Engineer: Which surface of the target, a phosphopantetheine-binding protein from Actinomycetes, does this nanobody cover?

Analyst: Mainly a helical face and the loop after it, with hydrophobic side chains beside several acidic ones. All structures and binding changes here are computational predictions, not observations.

Engineer: The target sequence is: MHEEVRAVLRTVPKLAGVVDTLPVDADLWAAGMDSLTSVHVMVRLEDHFDLQFSEDALTRDTFGSIQAIAAAVSAVVASREGVTR

The starting nanobody, our initial template, is: EVQLAESGGGLVEPGGSLRLSCAASGRISSIDFMGWGRQAPGKQRELVATITKRGSKSYVDSVKGRFTISRDNAKNTVYLQMNSLKPEDTAVYYCNALVTLSSGREVFSWGQGTQVTVSS

The two are predicted to dock like this:
């Protein structure tokens, strides 16, 4: 999951230059994330994983790291497939 | 390349309502998201609300429960319903959009802005 998320972030111009070298727990807001970039990321994630985030899932913390994004994506995928946890 | 046309601003009393509209035009293949930002005098522009092509919505905390973003995909138009307006909502409101052009190029644009003034 982490490497799929990294590949999606690579498609976002603001992050493309740094994402390949970031640890999965690195602070994306320090690395170039901002409000507009987070919306761009959300669109790319929704397209890549064929999902739609709920309004409650769209927080600053969700976009704080590759690890946080991967957790949010995994939770949506799991709920769609009826798999809990 | 992309033109954003805002309308709906004005002067309103505290507690009142306004509805902003913004239409996107140009050689657009798809609209990845549209939304609204605002800039009050002496402050930096902040995002207010965004809606994606899949319908995902986000809002700045200060407007949650009061503002509602919606869209009409057939018209490439986004709306912002602003209820329970407060003097601190006074700002120039700018439409924004991230679009993919028919050339395949991605373009982010802001509109010219529309003034919203909330004053008694």
């Amino acid at each position: 999951m982490h490497e799929e998320v990294r590949a999606v972030l690579r498609t976002v111009p603001k992050l493309a230059g740094v994402v390949d070298t970031l640890p999965v727990d690195a602070d994306l807001w320090a690395a170039g994330m901002d409000s507009l970039t987070s919306v761009h990321v959300m669109v790319r994630l929704e397209d890549h994983f064929d999902l739609q985030f709920s309004e409650d899932a769209l927080t600053r913390d969700t976009f704080g790291s590759i690890q946080a994004i991967a957790a949010a994506v995994s939770a949506v995928v799991a709920s769609r497939e009826g798999v809990t946890r | 390349e992309v033109q954003l046309a805002e309308s709906g601003g004005g002067l309103v009393e505290p507690g009142g309502s306004l509805r902003l509209s913004c239409a996107a035009s140009g050689r657009i293949s798809s609209i990845d998201f549209m939304g609204w930002g605002r800039q009050a005098p002496g402050k930096q522009r902040e995002l207010v609300a965004t809606i994606t092509k899949r319908g995902s919505k986000s809002y700045v905390d200060s407007v949650k429960g009061r503002f509602t973003i919606s869209r009409d995909n057939a018209k490439n138009t986004v709306y912002l319903q602003m209820n329970s307006l407060k003097p601190e909502d006074t700002a120039v409101y700018y439409c924004n959009a991230l679009v993919t052009l028919s050339s395949g190029r991605e373009v982010f644009s802001w509109g010219q802005g529309t003034q919203v003034t909330v004053s008694s």

Numbering runs sequentially along each chain, with no antibody scheme, and every swap is in the nanobody. Take T52N, in CDR2. Thr52 rests against target Met42 and Val43 and hydrogen-bonds to Glu46. What happens?

Analyst: Predicted binding is much weaker. The mutant has no reliable docked position, so its contacts are unknown. Asparagine's larger amide may fit poorly against that hydrophobic pair.

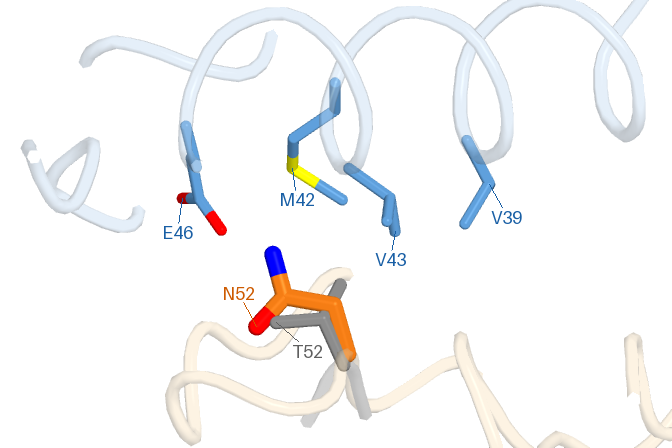
T52N, overlaid on the template's pose near target Val39, Met42, Val43 and Glu46, with the old side chain gray, the new one orange and target residues blue. In every panel, a dashed line is a polar contact in that particular model; some don't hold up in repeat predictions, and the text doesn't count them.

Engineer: What about D32H, R54T and Y59H? Asp32 in CDR1 grazes target Val43, and Tyr59 in CDR2 leans on target Glu55. Arg54, also in CDR2, forms salt bridges to target Asp47 and Asp50 and hydrogen bonds to the backbone of Glu46, Leu51 and Gln52.

Analyst: The calculation disfavors them, and the placement is uncertain. Losing arginine's charge and reach is a plausible cause, but the three effects can't be separated.

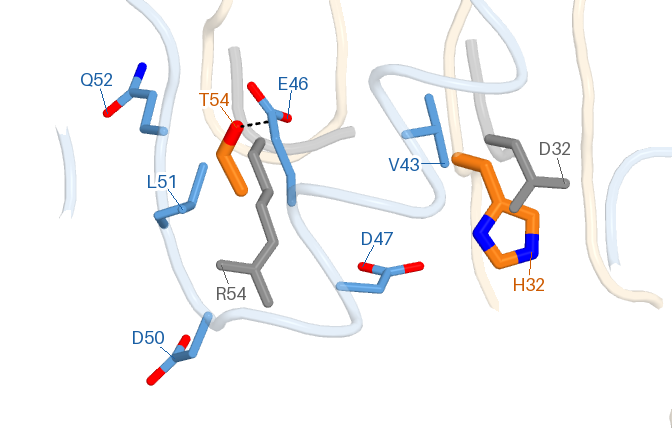
R54T and D32H with target Val43, Glu46, Asp47 and Asp50.

Engineer: And S56Y? Ser56 in CDR2 hydrogen-bonds to target Glu46 and the backbone of Phe53.

Analyst: Weaker binding is predicted, without a dependable pose. Tyrosine keeps a hydroxyl, but its ring probably carries it too far out to replace serine's.

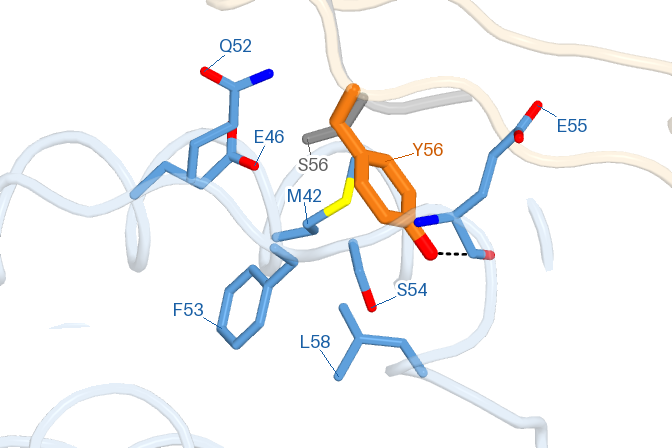
S56Y with target Met42, Glu46, Gln52 and Phe53.

Engineer: Suppose R54Y comes with V107R. Arg54 has its salt bridges and backbone bonds, while Val107 in CDR3 has no lasting contact.

Analyst: Predicted binding is weaker. Tyr54 lies against target Glu46 and Asp47 and hydrogen-bonds to Asp47 and Gln52, but both salt bridges disappear. Target Val43 trades contact with the nanobody's Phe33 for its Lys53. Arg107 makes no stable contact, so the lost charge at 54 is the likelier cause.

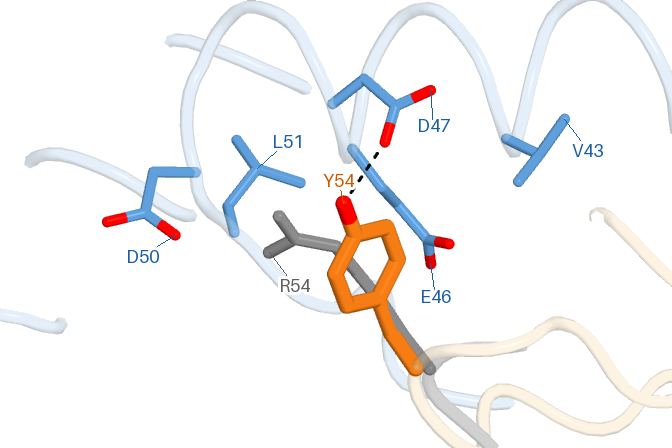
R54Y with target Glu46, Asp47 and Asp50.

Engineer: How about S56N with K57V? Ser56 has its two hydrogen bonds, and Lys57 only brushes target Glu55 and Leu58.

Analyst: This mutant is strongly disfavored by the calculation and can't be placed with confidence. An amide may not reproduce serine's short hydrogen bonds, though Val57 could contribute too.

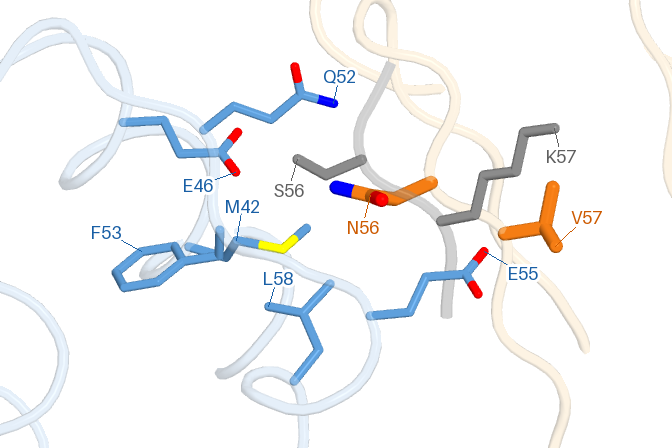
S56N and K57V with target Glu46, Phe53, Glu55 and Leu58.

Engineer: Thr50 in CDR2 sits against target Val39. What does T50L do?

Analyst: It weakens predicted binding and leaves the pose in doubt. Leucine should suit valine chemically, so I suspect there is too little room.

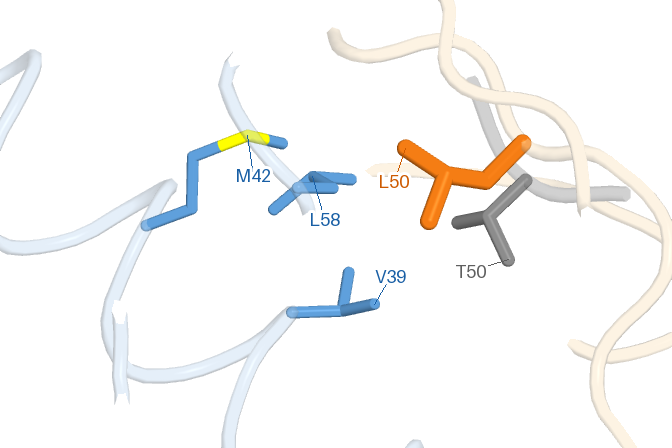
T50L with target Val39, Met42 and Leu58.

Engineer: And Y59G with L98H? Tyr59 touches target Glu55, and Leu98 in CDR3 touches target His40.

Analyst: Predicted binding is about the same, so the template stays. Gly59 loses the contact, while His98 still meets His40. Unless the effects cancel, the tyrosine ring adds little and position 98 has some latitude.

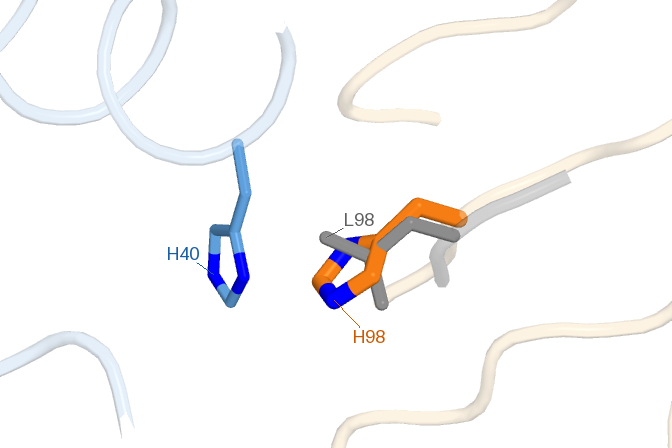
L98H with target His40.

Engineer: What of E106K and F108S, both in CDR3? Glu106 forms a salt bridge with target Arg44, and Phe108 covers target Leu36.

Analyst: The pair is disfavored by the calculation. Lys106 hardly reaches Arg44, Ser108 leaves Leu36, and the nanobody's Arg54 loses its bond to the target's Leu51 backbone. Either the lost charge pair or the lost hydrophobic cover could be responsible.

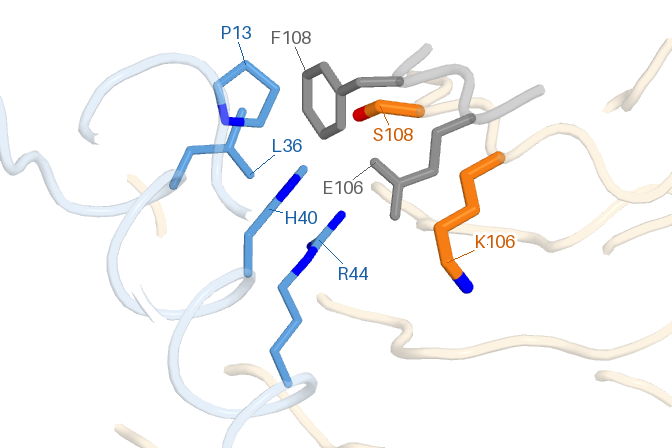
E106K and F108S with target Leu36 and Arg44.

Engineer: Consider T52N with R54K. Thr52 contacts target Met42, Val43 and Glu46, and Arg54 bridges to target Asp47 and Asp50.

Analyst: Binding is predicted to be far weaker, with no trustworthy pose. T52N did that alone, so this says little about lysine.

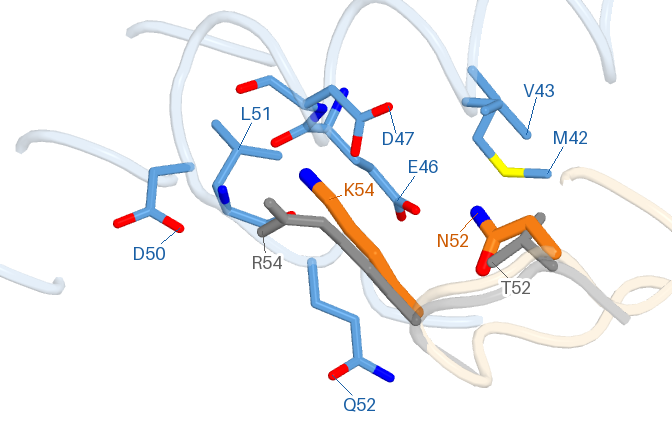
T52N and R54K, overlaid on the template's pose, with target Met42, Val43, Glu46, Asp47 and Asp50.

Engineer: What about Y59R alone, where the tyrosine lies against target Glu55?

Analyst: Predicted binding is stronger, and this mutant becomes the template. Arg59 forms a salt bridge with Glu55, which likely suits that carboxylate better than a neutral ring does.

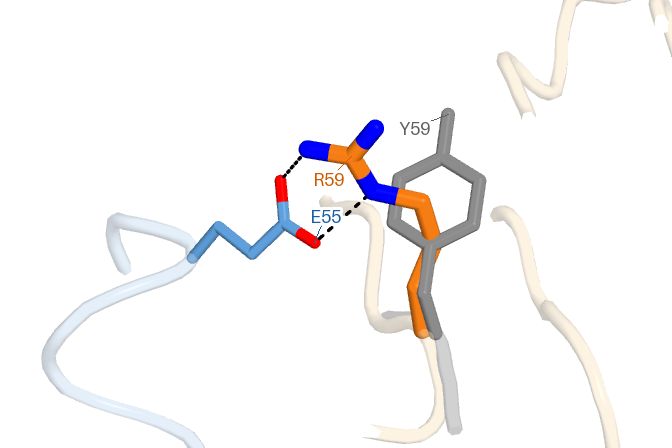
Y59R with target Glu55.

Engineer: And T50D, replacing the threonine against target Val39?

Analyst: The calculation disfavors it heavily and settles on no clear pose. Burying a carboxylate against valine is probably costly. Together with T50L, this suggests a site for something small and uncharged.

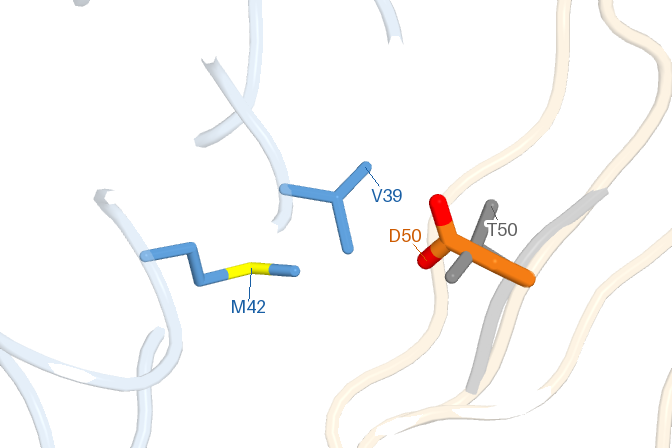
T50D, overlaid on the template's pose, with target Val39 and Met42.

Engineer: How do S56T and K57I fare? Ser56 bonds to target Glu46 and Phe53, and Lys57 skims target Glu55 and Leu58.

Analyst: They are favored by the calculation, and both enter the template. Thr56 hydrogen-bonds to target Glu46 and Gln52 and nestles against Met42 and Phe53, while the nanobody's Thr52 loses touch with Met42. Ile57 remains peripheral. Threonine's added methyl beside a retained hydroxyl may explain the gain, though neither swap appears alone.

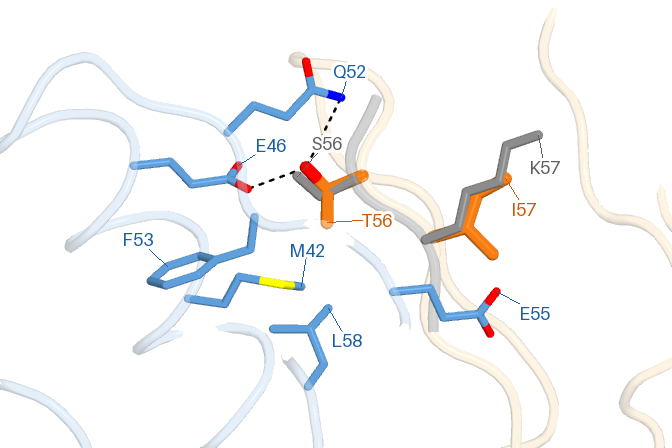
S56T and K57I with target Met42, Glu46, Gln52, Phe53 and Glu55.

Engineer: What about S30D with S58W? Ser30 in CDR1 has no lasting contact, and Ser58 in CDR2 grazes target Glu55 and Leu58.

Analyst: Predicted binding hardly moves, so neither is kept. Asp30 makes no stable contact, Trp58 settles against target Leu58, and Thr52 regains target Met42. However, the nanobody's Asp32 nears the like-charged target Asp47, and Arg59 loses a backbone hydrogen bond to target Glu55. Gains and losses may cancel.

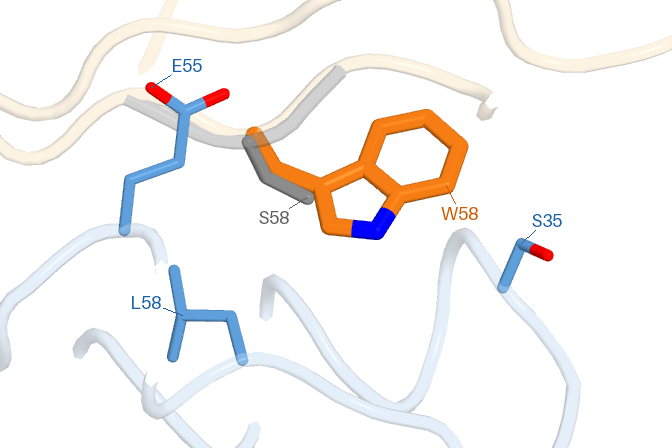
S58W with target Ser35, Glu55 and Leu58.

Engineer: Suppose S58W comes with T52S and G55M. Ser58 has the same light contacts, Thr52 rests on target Val43, and Gly55 just reaches target Gln52.

Analyst: Predicted binding is much stronger, and all three join the template. Trp58 spreads over target Ser35, Val39 and Leu58, and Ile57 now meets target Glu55, although Arg59 again loses its backbone bond. Ser52 and Met55 touch the target only lightly. The smaller serine may let the loop seat the tryptophan better, but no swap can take sole credit, especially as the other Trp58 mutant showed no gain.

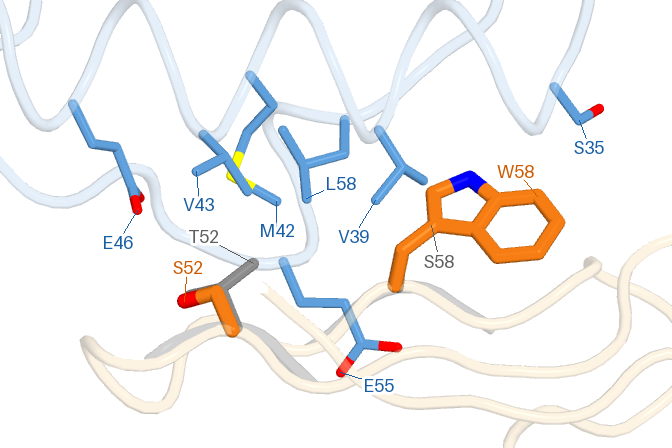
S58W and T52S with target Ser35, Val39, Val43 and Leu58.

Engineer: And R54N with T56V? Arg54 retains its network, and Thr56 contacts target Met42 and Phe53 and hydrogen-bonds to Glu46.

Analyst: Far weaker binding is predicted. Asn54 bonds to target Glu46 and touches Gln52 but forms no salt bridges. Val56 keeps the close fit yet has no hydroxyl for Glu46. Both polar losses probably matter, in unknown proportions.

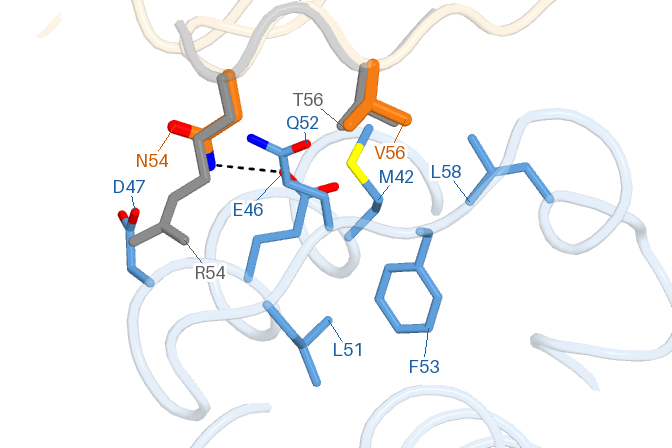
R54N and T56V with target Met42, Glu46, Asp47, Gln52 and Phe53.

Engineer: What happens with K53F, R59N and E106R? The old residues form salt bridges with target Asp47, Glu55 and Arg44, respectively.

Analyst: The calculation disfavors this mutant by a wide margin. Phe53 of the nanobody makes no lasting contact, and Asn59 offers Glu55 only a hydrogen bond. Arg106 pairs with Asp47 but sits near the positive Arg44. Trp58 also slips off target Val39, while Phe108 gains target His40. Disrupting the charge pattern is the likely cause.

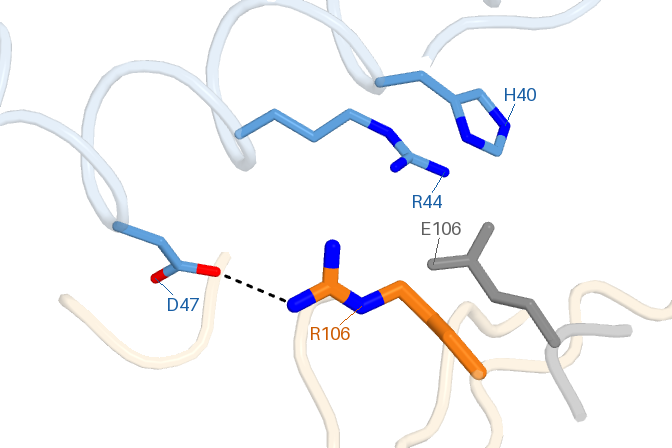
E106R with target His40, Arg44 and Asp47.

Engineer: How about R54K with F108Y? Arg54 bridges to target Asp47 and Asp50, and Phe108 covers target Leu36.

Analyst: Predicted binding is weaker. Lys54 keeps the backbone bonds and the Asp50 bridge but misses Asp47, while Tyr108 still covers Leu36. Arginine's broad guanidinium may span both aspartates better than a single amine, though tyrosine's hydroxyl could also carry a cost.

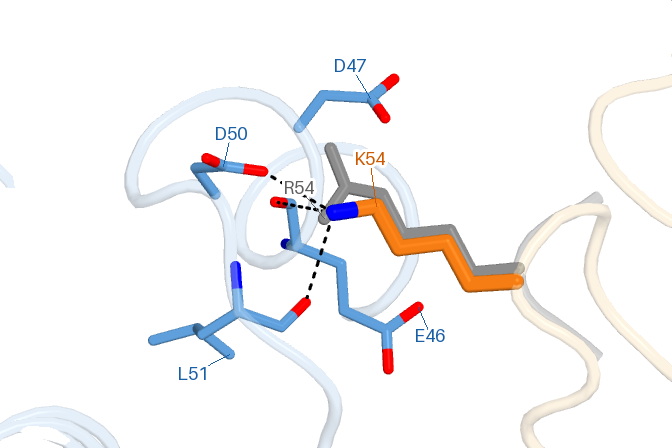
R54K with target Glu46, Asp47, Asp50 and Leu51.

Engineer: Which design is best overall?

Analyst: The template carrying T52S, G55M, S56T, K57I, S58W and Y59R, all in CDR2. Its interface is modelled with confidence, and its predicted binding is far stronger than the starting nanobody's.

Its sequence is: EVQLAESGGGLVEPGGSLRLSCAASGRISSIDFMGWGRQAPGKQRELVATISKRMTIWRVDSVKGRFTISRDNAKNTVYLQMNSLKPEDTAVYYCNALVTLSSGREVFSWGQGTQVTVSS

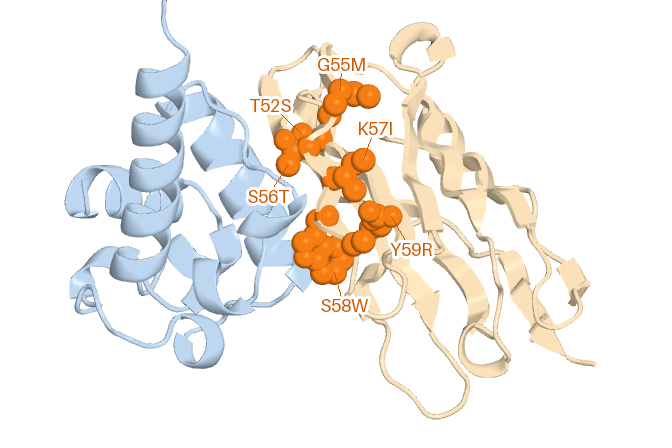
The final complex, with the target pale blue, the nanobody pale orange and side chains that differ from the start as orange spheres.

Engineer: So what does this target want from a binder?

Analyst: The predictions favor matched charges: Arg54 for target Asp47, Asp50 and the nearby backbone, Lys53 for target Asp47, Arg59 for target Glu55, and Glu106 for target Arg44. Of these, only Arg59 is isolated by a single swap.

They also favor hydrophobic cover for target Leu36, Val39 and Val43, supplied by the nanobody's Phe33, Leu47 and Phe108, with Leu98 against target His40. Trp58 extends that cover to target Leu58, at least in the company of Ser52 and Met55. Between these contacts, nanobody positions 50, 52 and 56 appear to need small, neutral side chains, with a hydroxyl at 56 for target Glu46.

The calculation argues against leucine or aspartate at 50, asparagine at 52 and tyrosine at 56. Every mutant that replaces Arg54 or reverses the charge at 106 is also disfavored, although each carries other swaps.